# A nanobody against a Paenibacillaceae phage protein

The target was a phage protein from Paenibacillaceae, possibly a single domain of it: MSDFTVIFTDDTELAEHEAVNKGYRNDVFVKIQEDYYNLKVYDIVRLKQDFESEVEAYGYYSVEPNLVLVTEVSTDNVMKIIAQLYEDGYFHHLKPVDKKIFDLV

The starting nanobody, numbered sequentially rather than by an antibody scheme, was: QVQLVETGGGLVQPGGSLRLSCTASGFRFSTNYMTWYRQAPGKQRELVAVIIPSGSKTNYTDSVRGRFTISRDNTKNMVYLQMNSLKPEDTAVYYCNVITGDSWGQGTQVTVSS

Computed backbone of the complex, before any changes:
């Protein structure tokens, strides 16, 4: 029994395969009670690429509070990591998103 | 520090059109959902439109569906709202934001005179 639900808004097998190849997904939402939270999930290869690109363009990379770094962005792995983040109180420090966004995406 | 600058508002007659622009900085634009909200006097700010990071999927609140189009340009860190067939009830200050954002720009006033 868990007090949270994980939602992938682009959860086709094609979309997952593409996400794993790119090392990144931003279609991850976690519902806790009446609140929804968005996560941006990266593997280290993709995060390094984005870091290098941003530093070259702007001189820095700003780490957003909802960025989570994992070994693989597969659905199974992301679900396991979210369960651990929930138990660790991670979501207490995030702002929820407008729940009406879910009716639109 | 998130910064959002909305432009393109103005006074227009019913049935007219306007195109709003939003320049965004202080976060990774290309990986974030972007939104437009509006707030009429004495009312709560309401969601108008949302666009996913890639720009390929959009959605709208019912009162503007078919009349408004949200779009984005990830190379310029800009989001747009094309507003057609404007009605007096569309009169509001319009704001863009990132879906995780908790601060707002000044907004841009849209006034549709009846």
């Amino acid at each position: 029994m868990s007090d949270f639900t994980v939602i992938f808004t682009d959860d086709t097998e094609l979309a997952e395969h593409e996400a794993v190849n790119k090392g990144y997904r931003n279609d991850v939402f976690v519902k806790i009670q009446e609140d929804y939270y968005n996560l941006k999930v990266y593997d280290i290869v993709r995060l390094k690429q984005d870091f290098e690109s941003e530093v070259e363009a702007y001189g820095y990379y700003s780490v957003e509070p909802n960025l989570v770094l994992v070994t693989e962005v597969s659905t199974d792995n992301v679900m396991k990591i979210i369960a651990q983040l929930y138990e660790d109180g991670y979501f207490h420090h995030l702002k929820p998103v407008d729940k009406k966004i879910f009716d639109l995406v | 520090q998130v910064q959002l600058v909305e432009t393109g508002g103005g006074l227009v007659q019913p049935g007219g059109s306007l195109r709003l622009s939003c320049t965004a900085s202080g976060f990774r634009f290309s990986t974030n959902y972007m939104t437009w909200y509006r707030q009429a006097p004495g009312k709560q700010r309401e969601l108008v439109a949302v666009i996913i990071p890639s720009g390929s999927k959009t959605n709208y609140t019912d009162s503007v569906r078919g009349r408004f189009t949200i779009s984005r340009d990830n190379t310029k860190n800009m989001v747009y709202l094309q507003m057609n067939s404007l009605k007096p009830e569309d009169t509001a200050v319009y704001y863009c934001n990132v879906i995780t954002g908790d601060s707002w720009g000044q907004g841009t006033q849209v006034t549709v005179s009846s």

Every structure and binding effect described here was computed, not measured.

## CDR1 and CDR3 against the target's strands

With T31I and I99T, the binder was predicted to rank below the running best, at this point the starting design. In CDR1, T31 had hydrogen-bonded to the target's Y24, N26 and K40. In CDR3, I99 had rested against the target's F29, N38, V97 and I101. The new design could not be placed reliably on the target. Either losing a hydroxyl at 31 or adding one in a largely nonpolar site at 99 could have been responsible.

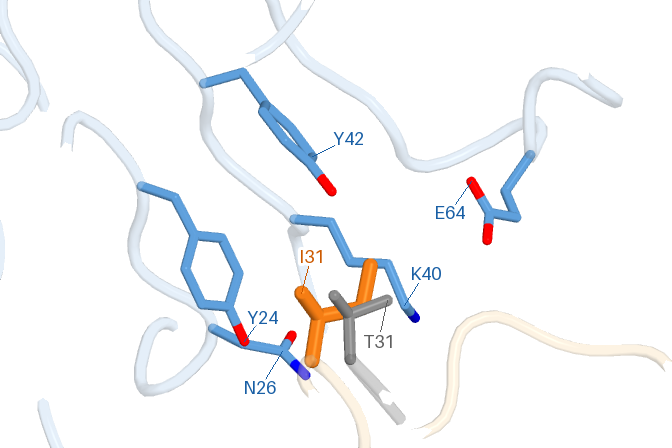
The T31I change near target Y24, N26 and K40, with the old side chain gray, the new one orange and target residues blue. Dashes in these pictures mark polar contacts in a single prediction; the text counts only contacts that most of the models share.

The next design introduced N32Y in CDR1, and predicted affinity was lowered relative to the running best. N32 had formed a hydrogen bond with the target's E64. With tyrosine, no dependable binding arrangement emerged, perhaps because the ring was too large for this polar spot.

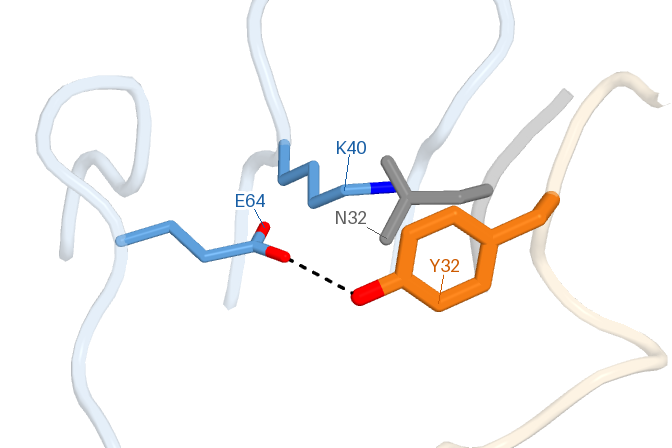
N32Y with target K40 and E64.

When the binder was modified by I99L, its predicted affinity fell. The contacts of I99 with the target's F29, N38, V97 and I101 gave way to an uncertain placement. Leucine is just as large and hydrophobic but branches farther from the backbone, so shape probably mattered.

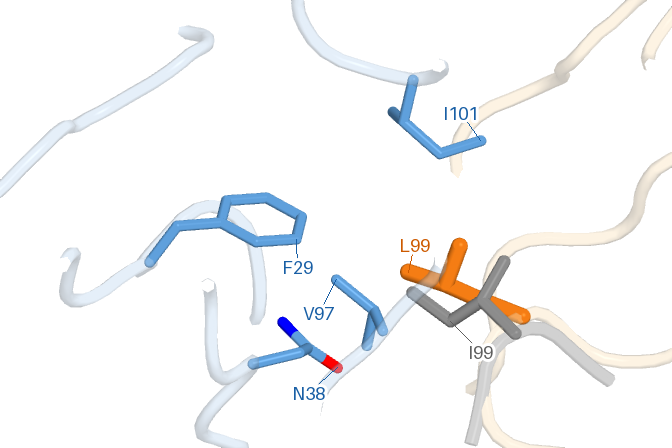
I99L among target F29, N38, V97 and I101.

The design carrying I99D underperformed the running best in modelled binding. It too had no trustworthy position on the target. A carboxylate is costly to remove from water, and the mostly nonpolar neighbors of isoleucine probably offered little in return. The starting design remained the running best.

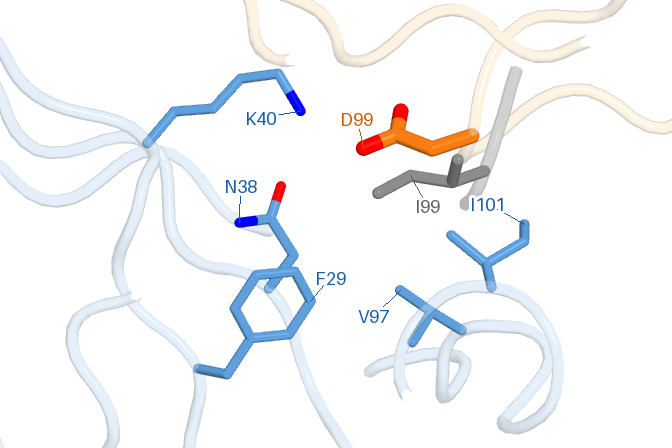
I99D with target F29, N38, K40, V97 and I101.

## CDR1 and the target's C-terminal end

With N32S and N59S, the binder was predicted to rank above the running best. S32 hydrogen-bonded to the target's K40, where asparagine had bonded to E64. In CDR2, S59 still lay against the target's L104 but lacked asparagine's hydrogen bond to its backbone.

Elsewhere, binder V50 gained contact with the target's I101, binder Y33 and V50 lost the target's V105, and binder T31 lost its backbone bond to the target's Y24. The smaller side chains may have let the surfaces settle differently, though this design could not divide the credit. Both changes were carried forward.

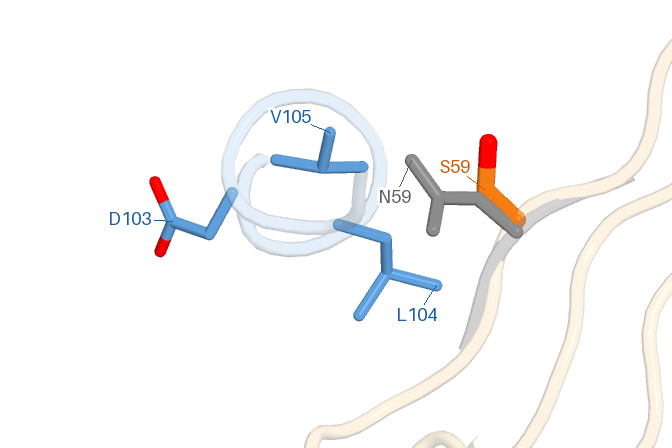
N59S beside target D103, L104 and V105.

Next came R28Q in CDR1, which raised predicted affinity relative to the running best. R28 had formed salt bridges with D50 and E54 of the target, but it also sat near the target's positively charged R46. Q28 kept the backbone hydrogen bonds to the target's K40 and E64 and nestled against its E54, Y61 and E64. Relief from charge repulsion, along with this fit, may have outweighed the lost salt bridges. Q28 was kept.

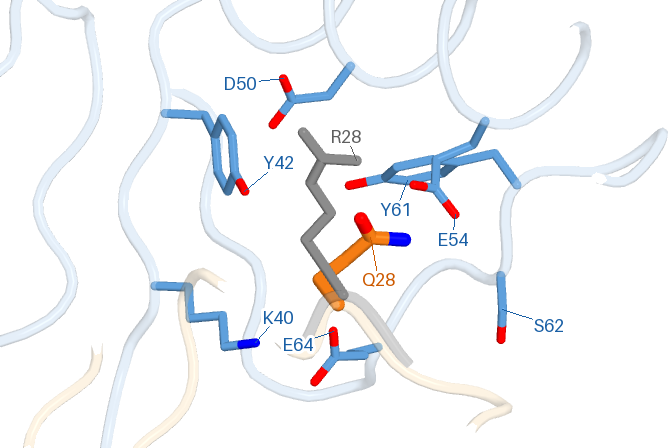
R28Q with target K40, D50, E54, Y61 and E64.

When the binder was modified by F27L and S32W, both in CDR1, its predicted affinity fell sharply. F27 had only grazed the target's E64, while S32 had bonded to its K40. The resulting complex was too uncertain to read. Crowding by tryptophan would fit the earlier result with tyrosine at 32, but F27L could also have contributed. Neither was kept.

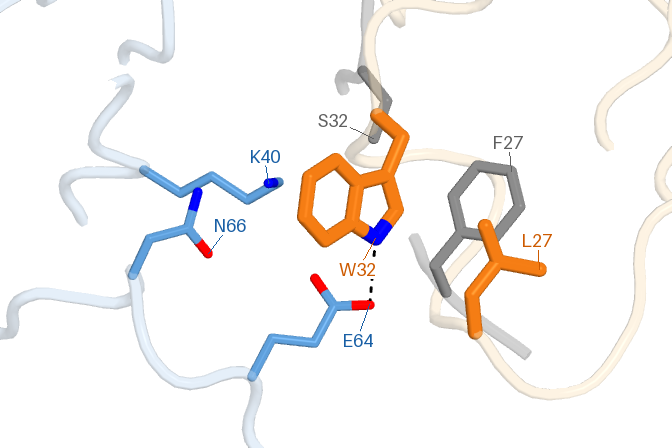
S32W and F27L near target K40, E64 and N66.

## The surface around target F29

The design carrying Y33I in CDR1 fell far short of the running best in modelled binding. Y33 had laid its ring against the target's F29 and hydrogen-bonded to its T9. Isoleucine has neither a ring nor a polar group, which may explain why no convincing complex formed.

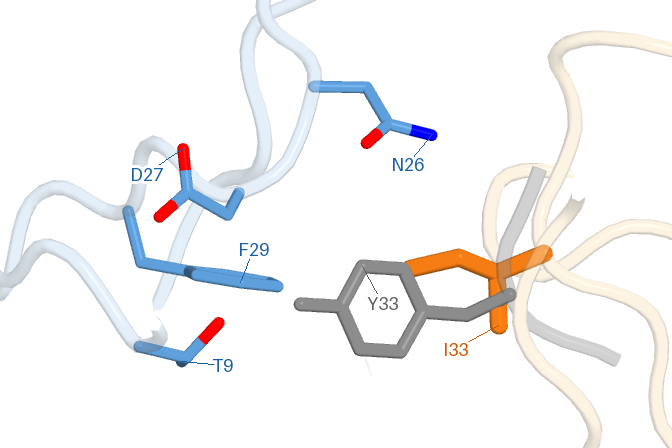
Y33I with target T9, N26, D27 and F29.

With Y33F, the binder was predicted to rank far below the running best. The ring still met the target's F29, but the hydrogen bond to T9 was gone. Binder S59 gained a bond to the backbone of the target's L104, and binder V50 lost the target's I101. Since only a hydroxyl had been removed, this site seemed to need a polar group as well as a ring. Y33 stayed.

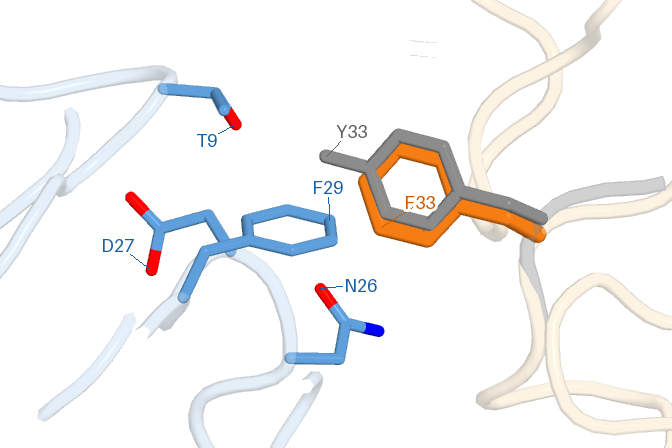
Y33F with target T9, N26, D27 and F29.

## CDR2 and CDR3 around target V97 to V105

The next design combined S59Y and I99V, and predicted affinity was greatly lowered relative to the running best. Y59 reached the target's V105 as well as L104, while binder V50 lost L104. The shorter V99 kept the target's V97 and I101 but no longer met F29 or N38. An underfilled site at 99 would fit the earlier substitutions there, although the bulk at 59 could have shared the blame. Both changes were dropped.

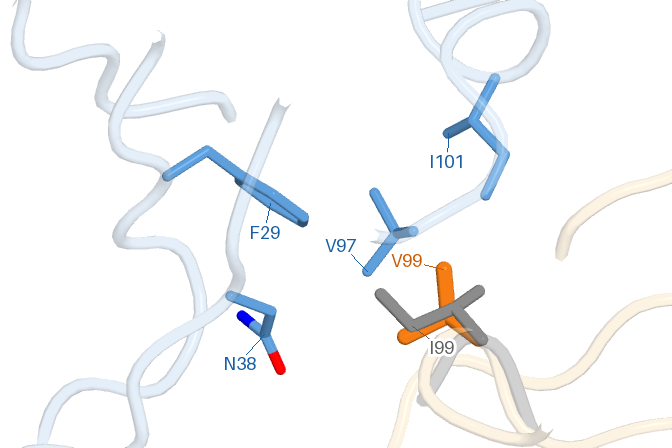
I99V among target F29, N38, V97 and I101.

When the binder was modified by K57Y and S59N in CDR2, its predicted affinity fell. K57 had made no lasting contact, whereas Y57 leaned on the target's V105. Both Y57 and N59 hydrogen-bonded to the backbone of the target's L104. Binder Y33 gained the target's V105, and the target's I101 exchanged binder V50 for T35. These added contacts did not explain the decline, and the pair was not kept.

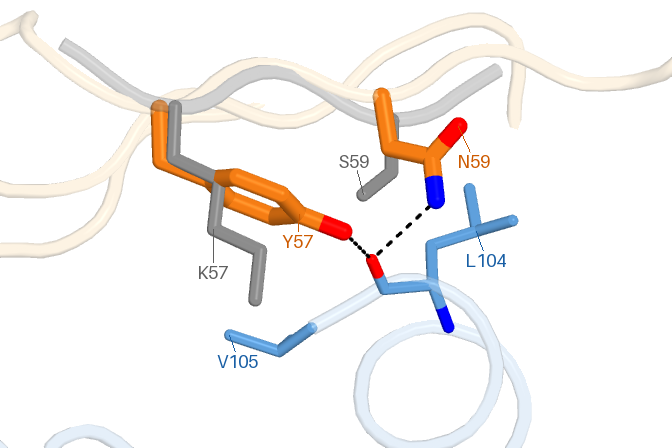
S59N and K57Y beside target L104 and V105.

The design carrying T100E in CDR3 substantially underperformed the running best in modelled binding, so threonine stayed. T100 had only brushed the target's N38, N66 and V97, yet with glutamate the binder found no reliable placement. A longer, charged side chain may have been hard to accommodate near the target's acidic E64, but the slight original contacts left the cause open.

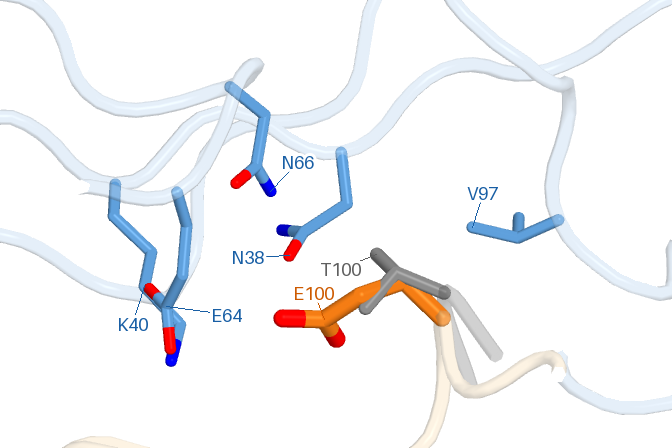
T100E with target N38, K40, E64, N66 and V97.

## Positions across CDR1 and CDR2

With F27Y, the binder was predicted to rank far below the running best. Tyrosine pressed against the target's E64, which phenylalanine had scarcely reached. However, binder Q28 lost its backbone bonds to the target's K40 and E64, and binder V50 lost the target's L104. F27 may therefore have helped position its neighbor, and it was retained.

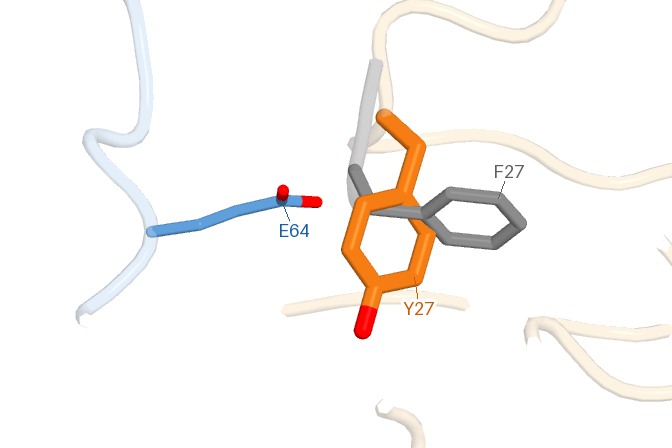
F27Y beside target E64.

The following design made S59N alone, and predicted affinity was lowered relative to the running best. Asparagine kept the contact with the target's L104 and restored the bond to its backbone, but binder V50 again lost the target's I101. Serine may have left room for a nonpolar contact worth more than that bond. This comparison supported N59S as a contributor to the earlier paired gain, and S59 stayed.

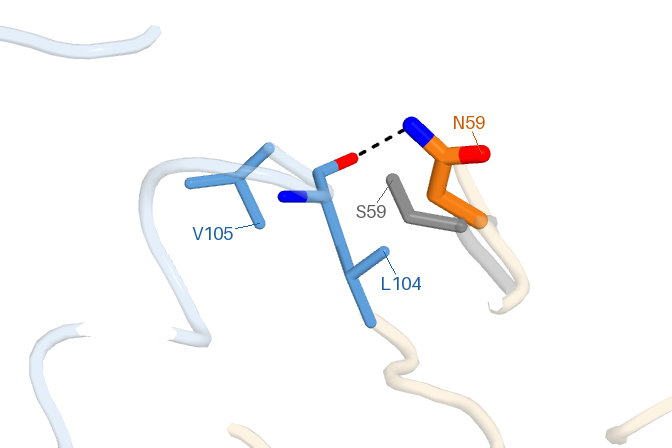
S59N beside target L104 and V105.

When the binder was modified by Y33W, its predicted affinity rose. Tyrosine had bonded to the target's T9 and rested on F29. Tryptophan covered both and hydrogen-bonded to the backbone of the target's N26. Like tyrosine, and unlike isoleucine or phenylalanine, it joins an aromatic surface to a hydrogen-bond donor, and its broader ring probably filled the site better. This design became the running best.

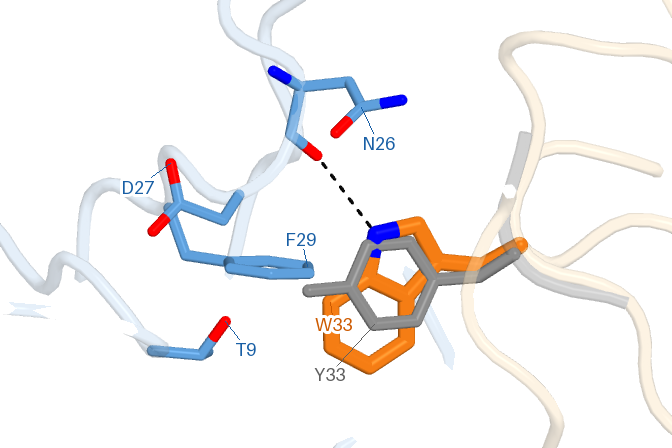
Y33W with target T9, N26, D27 and F29.

The design carrying P53Y in CDR2 underperformed the running best in modelled binding and was set aside. Proline had sat against the target's N26, and tyrosine extended that contact to Y24. The contacts gave no reason for the loss, though proline's rigidity may have helped shape the loop.

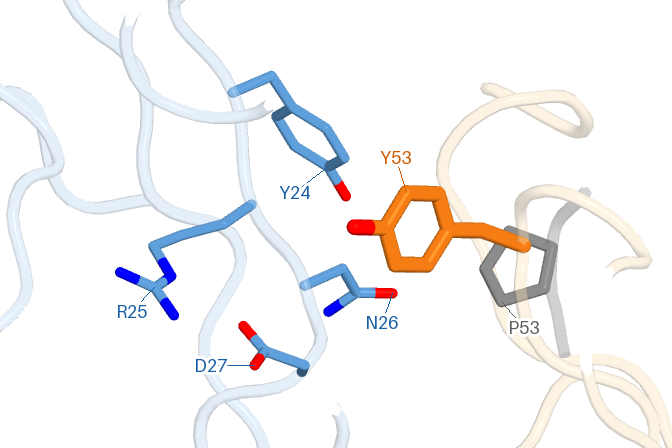
P53Y with target Y24, R25, N26 and D27.

With F27K, the binder was predicted to rank below the running best. A faint contact with the target's E64 became an equally faint one with its E54, and binder Q28 lost its backbone bond to E64. As with tyrosine, replacing F27 appeared to disturb the neighboring residue, so phenylalanine remained.

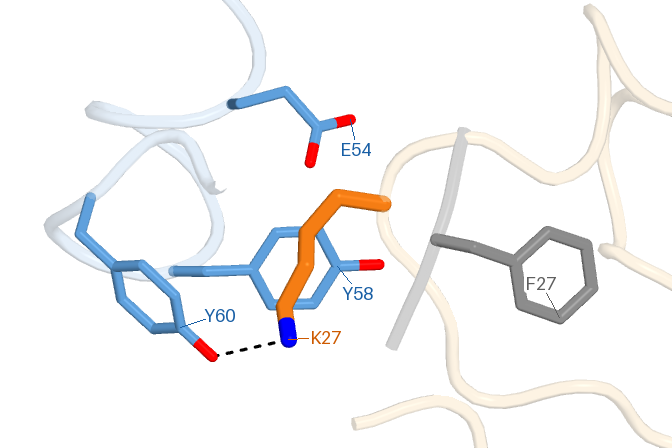
F27K near target E54, Y58 and Y60, with the old binder superimposed on the new pose.

## What the predictions favor

The best design overall carried R28Q, N32S, Y33W and N59S. It was predicted to bind far better than the start, with moderate confidence in the modelled interface.

Its sequence was: QVQLVETGGGLVQPGGSLRLSCTASGFQFSTSWMTWYRQAPGKQRELVAVIIPSGSKTSYTDSVRGRFTISRDNTKNMVYLQMNSLKPEDTAVYYCNVITGDSWGQGTQVTVSS

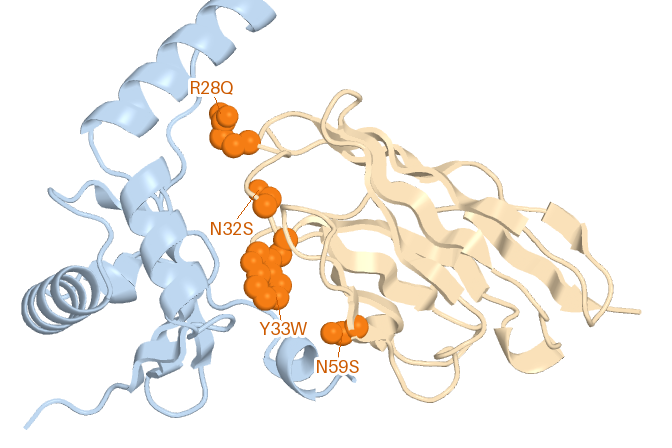
The final complex, with the target pale blue, the binder pale orange and side chains that differ from the start as orange spheres.

The predictions favored a binder that covered the target's F29, V97, I101 and L104 with closely fitting side chains. Isoleucine at binder position 99 beat every design that replaced it, while binder L47 and V50 covered the target's I101 and L104. Position 33 did best with an aromatic hydrogen-bond donor, tryptophan ahead of tyrosine.

Around the target's K40 and E64, the predictions favored neutral polar residues: glutamine at binder position 28, threonine at 31 and a small serine at 32, although the last two were never isolated. Serine was also preferred at 59. Binder Y37 bonded to the target's D98 and binder D102 formed a salt bridge with its K95, but neither was varied.

The predictions argued against bulky rings at binder position 32, purely nonpolar residues at 33, and the replacements tried for F27, P53, I99 and T100. Residues with little direct contact could still matter, and an added contact or hydrogen bond often came with weaker predicted binding.